Client: The surface my antibody Fv covers is a stretch of helices and a connecting loop on an HTH araC/xylS-type domain-containing protein from a Balneolaceae bacterium.

The target: MHTSYNNSKQFLAKYKEEVRDAIPNELPKEVNCFLDFVLENLFDDSLSVAEALQRCNIKSKNFSSRFSLYAGATPKQFILEHRTNAAQHLLLESRLTIAQIRILTGFSSHSAFSKAFKNSTGG

The starting design: VH: EVQLVESGGGLVQPDGSLRLSCAVSGYTFDDIYIINWIRQAPGKGLEWVASVLGVNLARYNPSVKGRITISRDDSKNTFYLQMNSLRAEDTAVYYCAREDIIGDARALLVWGQGTLVTVSS VL: DIQLTQSPSSLSASVGDRVTITCRASQSIINYDLNRLNWYQQKPGKAPKLLIYAASSLQSGVPSRFSGSGSGTDFTLTISSLQPEDFATYYCQQDFSTPLTFGQGTKVEIK

Predicted starting complex, target first:
Amino acid sequence: MHTSYNNSKQFLAKYKEEVRDAIPNELPKEVNCFLDFVLENLFDDSLSVAEALQRCNIKSKNFSSRFSLYAGATPKQFILEHRTNAAQHLLLESRLTIAQIRILTGFSSHSAFSKAFKNSTGG
Amino acid sequence: EVQLVESGGGLVQPDGSLRLSCAVSGYTFDDIYIINWIRQAPGKGLEWVASVLGVNLARYNPSVKGRITISRDDSKNTFYLQMNSLRAEDTAVYYCAREDIIGDARALLVWGQGTLVTVSS
Amino acid sequence: DIQLTQSPSSLSASVGDRVTITCRASQSIINYDLNRLNWYQQKPGKAPKLLIYAASSLQSGVPSRFSGSGSGTDFTLTISSLQPEDFATYYCQQDFSTPLTFGQGTKVEIK
């Protein structure tokens, strides 16, 4: 009876693997640490950029710019864009409730979820 | 307010092809919406044909397996329904409808007026 | 695939009558507390119009004489006092799983 829910969790796990595989392996140590931490916790609503920076002992004020060179987006945008993209997939492919999709993709509130879709540019 | 206008219907011979358009106008939120194609044979009920979200995400009714594809023109707010190998049973009015999120629920809130496809032997 | 069976297929009624239409799903279509059933009204030559979503929630702008009830597999649309503009065909629709499916329709005619 919860096959759609389980399939969705499997999709999210595979999504993280595919995102990691699409980024070059040769990264500066700080970027690599940050990326790995963020991807491991991508769909966890407790993930914060500040915690990831502290975990990886990143003190540089220009880290957002450096991360962006390799990931194509600032840390905050990287997280938001991937959560939004995964949520779009679940919205079409699963018939889960909107609340279930929000929780599975790491959005902390309905308003954060709705705002993310409003700000999305194309599909 | 969002409006949907279907076009491209007409008379076509069996095994022919036809491309329908669904033009979306009005205030555009690049938000959550799924465009659904729903068809209705003359004097019959409603049948879901396909759904699309964004550019690459589509689902199709198994009944139209392999004969229908959806695409979108990125430069326009227009969705296309390409129908191939048409059969008499594909004769119907084809609607596009926007699936909206209402609270935690979903519904087909905005419908176009429909376009008639007639497959005549 | 989830089949929806409406009863009756057609009915004749007078203005002022109470009308009841049922929709039975071939399996449960509830997620937690959300019943994944919608009701639409269709007049000849027109597109369907949403009346009820989530089994019992009245869409904005729809008259309060329309109501929906039921849960799981058995659902009902009620028109408490039929008006001249209510003579139409009514469809239930499930969005619990794809393919999305509709009931066969119930035609409400003037007696």
């Amino acid at each position: 009876m919860h096959t759609s829910y389980n399939n969705s969790k499997q999709f999210l796990a595979k999504y993280k693997e595919e995102v990691r595989d699409a980024i070059p392996n040769e990264l500066p140590k700080e970027v690599n640490c940050f990326l790995d931490f963020v991807l491991e916790n991508l769909f966890d609503d407790s993930l914060s950029v500040a915690e990831a920076l502290q975990r990886c002992n990143i003190k540089s004020k220009n880290f957002s710019s450096r991360f962006s060179l390799y990931a194509g987006a600032t840390p905050k945008q990287f997280i938001l864009e991937h959560r939004t993209n995964a949520a779009q997939h679940l919205l079409l492919e699963s018939r889960l409730t909107i609340a279930q999709i929000r929780i599975l993709t790491g959005f902390s509130s309905h308003s954060a979820f709705s705002k993310a879709f409003k700000n999305s540019t194309g599909g | 307010e969002v409006q949907l206008v279907e076009s491209g219907g007409g008379l076509v011979q069996p095994d022919g092809s036809l491309r329908l358009s669904c033009a979306v106008s009005g205030y555009t939120f690049d938000d959550i919406y799924i465009i659904n194609w729903i068809r209705q044979a003359p004097g019959k009920g409603l049948e879901w044909v396909a759904s699309v979200l964004g550019v690459n995400l589509a689902r199709y009714n198994p009944s139209v397996k392999g004969r229908i594809t959806i695409s979108r023109d990125d430069s326009k707010n227009t969705f296309y329904l390409q129908m191939n190998s048409l059969r008499a049973e594909d004769t119907a009015v084809y609607y596009c409808a926007r699936e909206d999120i209402i609270g935690d629920a979903r519904a087909l809130l905005v419908w176009g007026q429909g376009t008639l496809v007639t497959v005549s032997s | 695939d989830i089949q929806l069976t409406q009863s009756p297929s057609s009915l004749s009624a007078s203005v002022g009558d109470r009308v009841t239409i049922t929709c039975r799903a071939s399996q449960s279509i509830i997620n937690y507390d959300l019943n994944r059933l919608n009701w639409y009204q269709q007049k000849p030559g027109k597109a369907p119009k949403l009346l009820i979503y989530a089994a019992s929630s009245l869409q904005s702008g729809v008259p309060s004489r329309f109501s929906g009830s039921g849960s799981g597999t058995d659902f009902t649309l009620t028109i408490s006092s039929l008006q001249p503009e209510d003579f139409a065909t009514y469809y239930c629709q499930q969005d619990f799983s794809t393919p999305l499916t509709f009931g066969q329709g119930t035609k409400v005619e003037i007696k």

Consultant: Numbering runs sequentially along each chain. Every structure and binding change here is a computational prediction, not an observation.

Client: The first round pairs heavy-chain Ile35Met with light-chain Tyr32Ser. Ile35 has no steady contact, and Tyr32 rests against target Gln100.

Consultant: The pair ranks better and is kept. Ser32 hydrogen-bonds to Gln100, which may suit that amide better than a bulky ring. Met35 makes no steady contact, but either edit could be responsible.

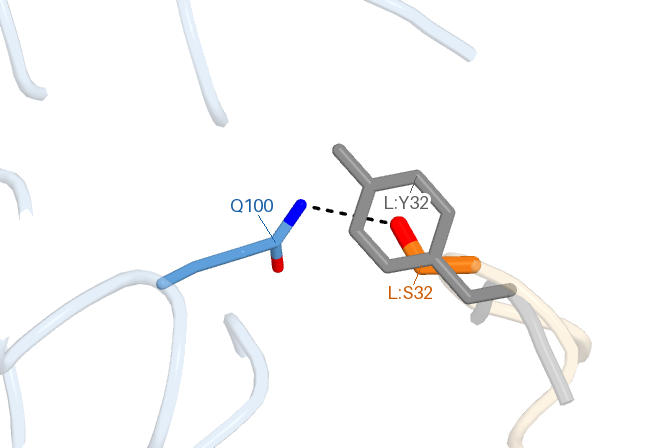
Light-chain Tyr32Ser beside target Gln100, with the old side chain gray, the new one orange and the target blue. The close-ups each come from a single predicted structure, whose polar contacts are dashed; the text counts only contacts that most of the models share.

Client: What about heavy-chain Ser51Thr, Leu53Phe and Arg106Phe with light-chain Leu100Val? Ser51 grazes target Leu92, and Leu100 grazes target Arg95. Leu53 lies against target Gln88, Leu91 and Leu92. Arg106 hydrogen-bonds to the target backbone at Leu91 and Leu96, close to Arg95.

Consultant: Computed binding goes down sharply, and no reliable pose emerges. Two aromatic rings may crowd the area around target Leu91, though that is a guess.

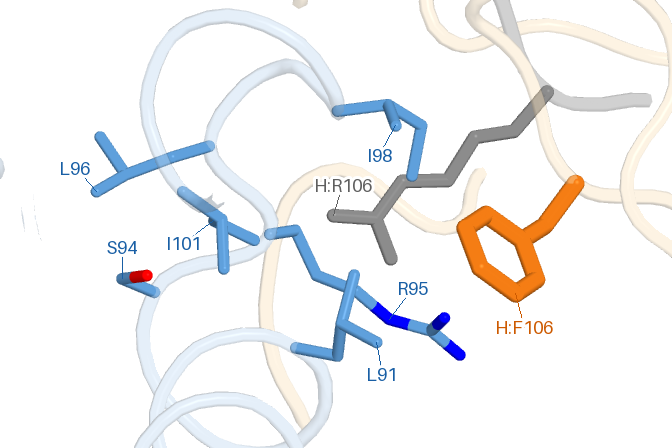
Heavy-chain Arg106Phe with target Leu91, Arg95 and Leu96.

Client: And light-chain Asp95Ser alone? Asp95 has a backbone hydrogen bond with target Arg95.

Consultant: It is predicted to bind worse. Ser95 has no steady contact, and heavy-chain Asp104 loses its bond to target Ala99. Aspartate's negative charge probably helps near that arginine.

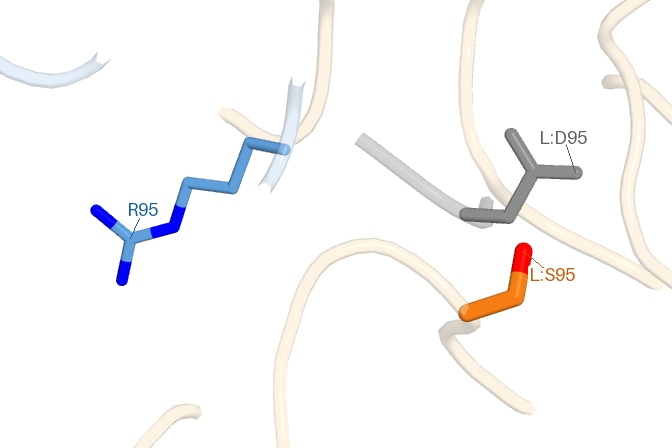
Light-chain Asp95Ser beside target Arg95.

Client: Next come heavy-chain Asp31Ser, Ile32Pro, Val55Ile and Asp104Tyr. Asp31 hydrogen-bonds to target Gln88 and Ser120, Ile32 meets target Phe113 and Phe117, and Val55 has no steady partner. Asp104 touches target Thr97 and bonds to the backbone of Ile98 and Ala99.

Consultant: This ranks far worse, with no dependable pose. Aspartate is well suited to capping the exposed backbone NH groups where a helix begins, so losing Asp104 is one plausible cause.

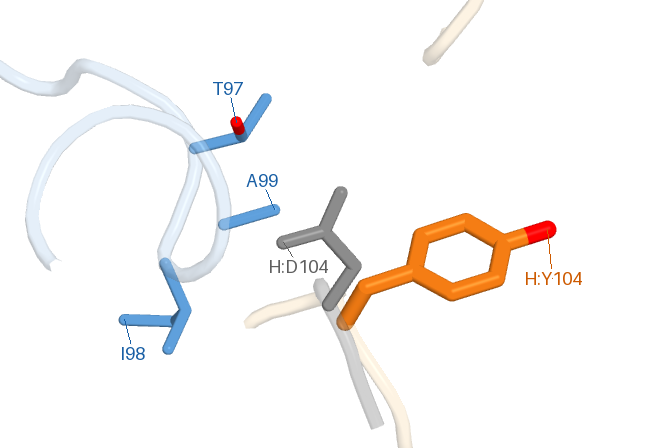
Heavy-chain Asp104Tyr with target Thr97, Ile98 and Ala99.

Client: Suppose we take heavy-chain Thr28Gly, Asp104Ser and Arg106His with light-chain Arg36Lys. Thr28 has no steady contact, while Asp104, Arg106 and Arg36 all bond to the target backbone, Arg36 at Arg95.

Consultant: That is a poorer predicted binder. Lys36 keeps its bond, and His106 keeps only the one to target Leu96. Ser104 still touches target Thr97 but loses the helix-capping bonds, which may account for part of the decline.

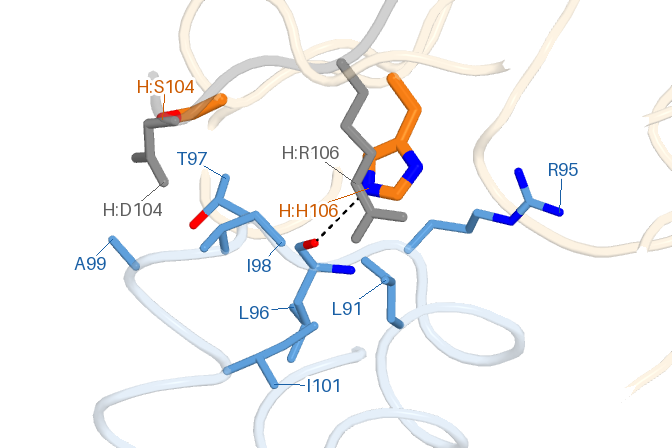
Heavy-chain Arg106His and Asp104Ser along target Leu91 and Arg95 through Ala99.

Client: How do heavy-chain Gly54Leu and light-chain Ser32Gly fare? Gly54 skims target Gln88, and Ser32 bonds to target Gln100.

Consultant: Together they are predicted to be deleterious. Leu54 settles against Gln88, but Gly32 loses hold of Gln100. The extra packing perhaps fails to repay the lost hydrogen bond.

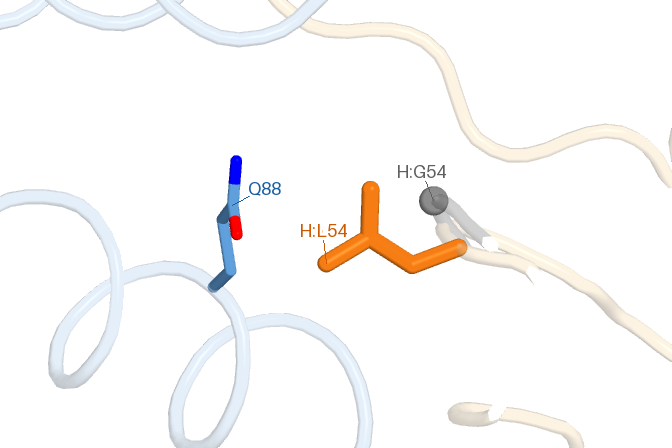
Heavy-chain Gly54Leu beside target Gln88.

Client: Another round combines heavy-chain Leu57Ala, Ile101Leu and Arg106Thr with light-chain Leu100Gln. Leu57 covers target Gln88 and His89, and Ile101 meets target Ile98. Arg106 has its backbone bonds, and Leu100 brushes target Arg95.

Consultant: It is predicted to bind much worse, and its placement is uncertain. Shortening Leu57 and Arg106 could leave gaps, but no contacts are available to confirm this.

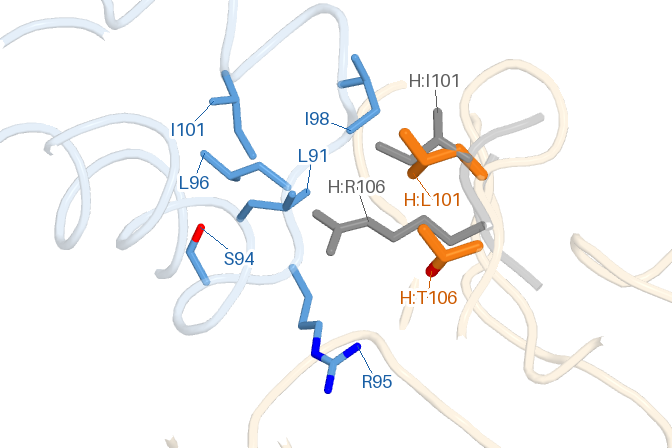
Heavy-chain Arg106Thr and Ile101Leu near target Leu91, Arg95 and Ile98.

Client: What of heavy-chain Ser51Asp and Arg106Ala? Ser51 only just reaches target Leu92, while Arg106 lies against target Leu91 and Arg95.

Consultant: The design ranks far worse and adopts a different pose, with Asp51 grazing target Ile98 and Ala106 grazing target Ala99. A charge beside the leucine patch, or the space alanine leaves, may disfavor the original fit.

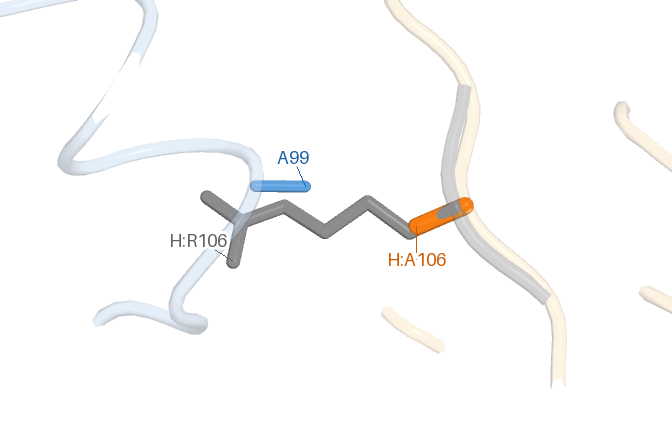
Heavy-chain Arg106Ala with target Ala99.

Client: Then heavy-chain Ile101Leu with light-chain Asp95Trp? Ile101 sits against target Ile98, and Asp95 bonds to target Arg95.

Consultant: Computed binding goes down steeply, without a trustworthy pose. Tryptophan removes the negative charge, as serine did, and adds bulk. Leucine's different branching could also matter.

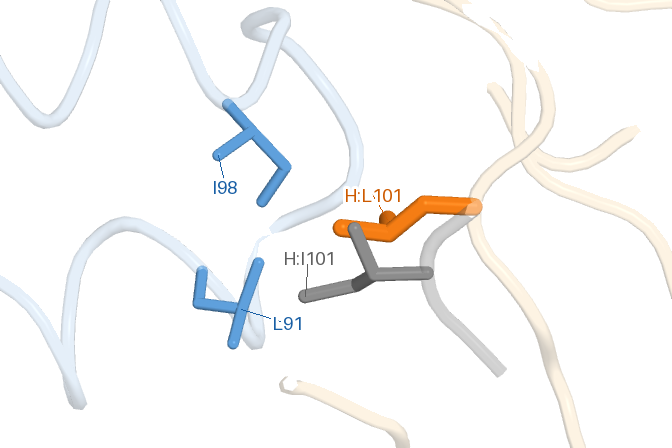
Heavy-chain Ile101Leu with target Leu91 and Ile98.

Client: Consider heavy-chain Phe29Ser and Arg106Leu with light-chain Phe96Leu and Thr98Asn. Phe29's backbone bonds to target Thr121, and Arg106 bonds to target Leu91 and Leu96. Phe96 and Thr98 lightly touch target Arg95.

Consultant: This is a better predicted binder and becomes the best design so far. Asn98 hydrogen-bonds to the backbone of target Leu92, light-chain Leu96 reaches target His2, and heavy-chain Asp31 gains a salt bridge with target Lys118. Ser29 loses contact, and Leu106 only brushes target Leu91 and Arg95.

So Arg106's bonds are dispensable in this setting. Removing a positive charge near Arg95 may help, but the other replacements of Arg106 did that too, in designs that ranked worse. Leucine's shape or the accompanying edits could make the difference.

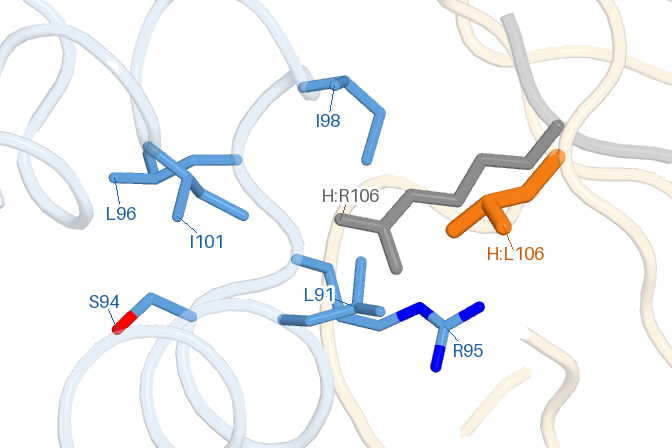
Heavy-chain Arg106Leu with target Leu91, Arg95 and Leu96.

Client: On that design, what about heavy-chain Leu57Tyr and Arg59Lys? Leu57 contacts target Gln88, His89 and Leu92. Arg59 touches target Leu92 and forms a salt bridge with Glu93.

Consultant: They rank worse. Lys59 keeps the bridge, while Tyr57 gains a hydrogen bond to target Asn85 but leaves Leu92. Heavy-chain Asp31 also loses its bridge. Covering Leu92 may be worth more than the new polar contact.

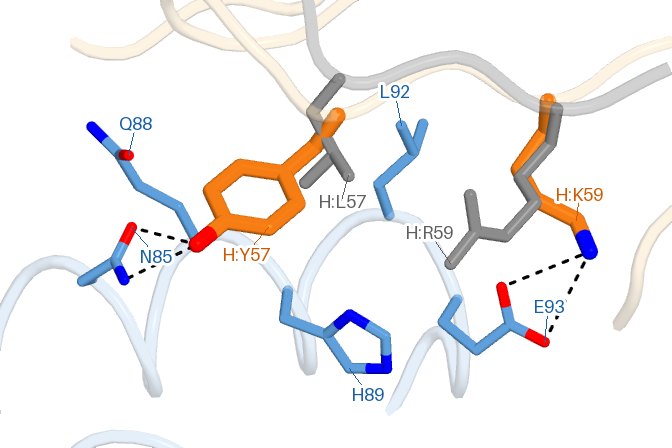
Heavy-chain Leu57Tyr and Arg59Lys with target Asn85, Gln88, His89, Leu92 and Glu93.

Client: And heavy-chain Arg59Ala by itself, at that same contact with target Leu92 and Glu93?

Consultant: It is predicted to be beneficial, and it carries forward. Ala59 still touches Leu92, although the salt bridge is gone. That bridge may have repaid too little of the cost of immobilizing and desolvating a long, charged side chain.

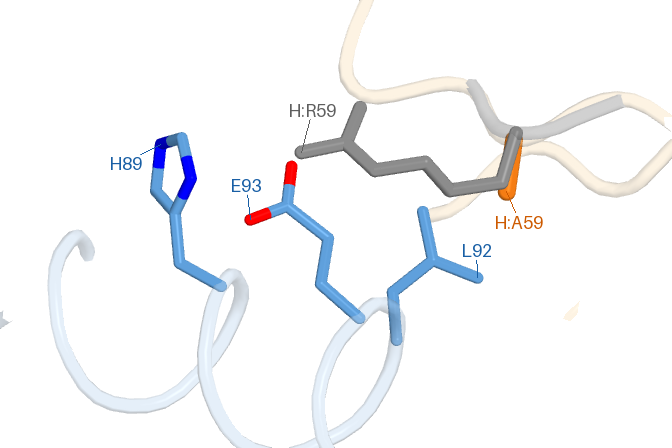
Heavy-chain Arg59Ala near target His89, Leu92 and Glu93.

Client: How about light-chain Asn98Asp? Asn98 now hydrogen-bonds to target Arg95 and the backbone of Leu92.

Consultant: It is a much poorer predicted binder. The pose shifts, and Asp98 only grazes those residues. Asparagine can donate a hydrogen bond to a backbone carbonyl and aspartate cannot, which probably outweighs any attraction to Arg95.

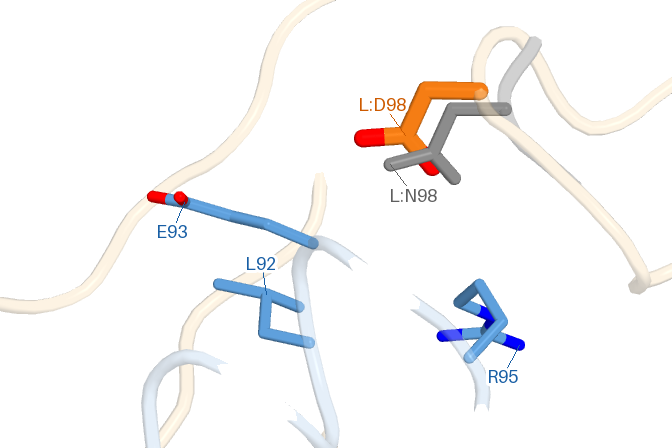
Light-chain Asn98Asp with target Leu92, Glu93 and Arg95.

Client: Take heavy-chain Ile32Pro, Asp104Leu and Leu106Gly with light-chain Asp95Thr. Ile32 meets target Phe117, and Asp104 bonds to target Ile98 and Ala99. Leu106 and Asp95 both skim target Arg95, and Leu106 also skims Leu91.

Consultant: The set is predicted to be strongly deleterious. Pro32 touches target Phe117 and Lys118, and Thr95 stays marginal, but Leu104 and Gly106 have no steady contacts. The missing helix cap is again a suspect, though it is never tested alone.

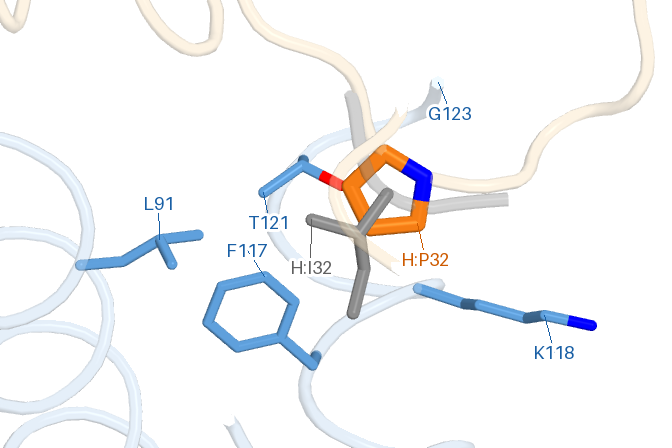
Heavy-chain Ile32Pro near target Phe117, Lys118 and Thr121.

Client: What happens with heavy-chain Leu53Tyr and Leu57Ile plus light-chain Ser32Val and Ser97Ala? Both leucines cover target Gln88 and Leu92, with Leu53 also on Leu91 and Leu57 on His89. Ser32 touches target Gln100, and Ser97 grazes target Arg95.

Consultant: That ranks far worse. Tyr53 leaves Leu92 and reaches target Phe117 and Thr121, Ile57 loses His89, and Val32 and Ala97 make only faint contact. Heavy-chain Asp104 loses its backbone bonds and Asp31 its salt bridge, so the larger ring may be nudging the interface out of line.

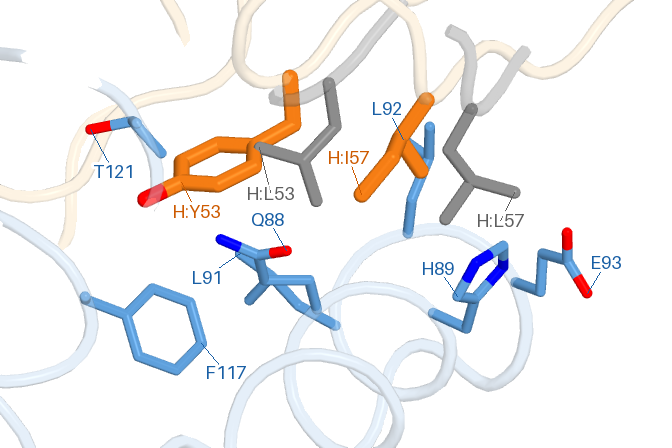
Heavy-chain Leu53Tyr and Leu57Ile with target Gln88, His89, Leu91, Leu92, Phe117 and Thr121.

Client: Which design comes out best overall?

Consultant: The one carrying heavy-chain Phe29Ser, Ile35Met, Arg59Ala and Arg106Leu with light-chain Tyr32Ser, Phe96Leu and Thr98Asn. It is predicted to bind far better than the start, with a confidently modelled interface.

Its sequence: VH: EVQLVESGGGLVQPDGSLRLSCAVSGYTSDDIYIMNWIRQAPGKGLEWVASVLGVNLAAYNPSVKGRITISRDDSKNTFYLQMNSLRAEDTAVYYCAREDIIGDALALLVWGQGTLVTVSS VL: DIQLTQSPSSLSASVGDRVTITCRASQSIINSDLNRLNWYQQKPGKAPKLLIYAASSLQSGVPSRFSGSGSGTDFTLTISSLQPEDFATYYCQQDLSNPLTFGQGTKVEIK

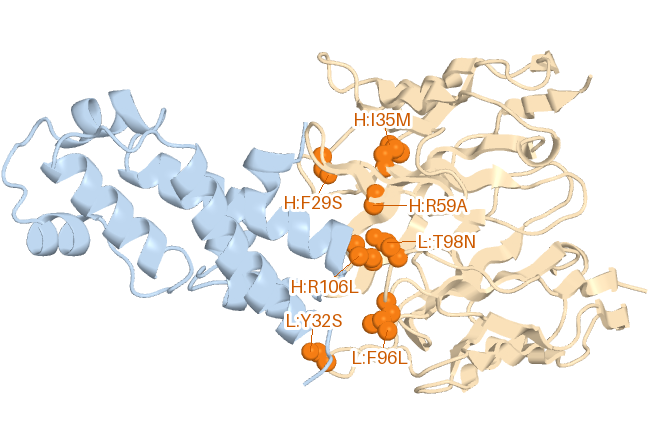
The whole final complex, with the target pale blue, the binder pale orange and the changed side chains as orange spheres.

Client: So what does this target want from a binder?

Consultant: The predictions favor aliphatic side chains over its hydrophobic patches. Heavy-chain Ile34, Leu53 and Leu57 cover the area around target Leu91 and Leu92, where a small alanine does better than arginine at heavy-chain position 59. Heavy-chain Ile32 and Ile101 meet target Phe117 and Ile98.

They also favor well-matched polar partners. Light-chain Asn98 and Arg36 bond to the target backbone at Leu92 and Arg95, and heavy-chain Asp104 caps it at Ile98 and Ala99. Heavy-chain Glu99 and Asp31 pair with target Arg95 and Lys118, while light-chain Asn31 and Ser32 meet target Gln100.

The clearest things to avoid are aspartate at light-chain position 98 and serine in place of light-chain Asp95. Aromatic rings at heavy-chain positions 53 and 57 and replacements of Asp104 also look unfavorable, though that evidence comes only from combined edits.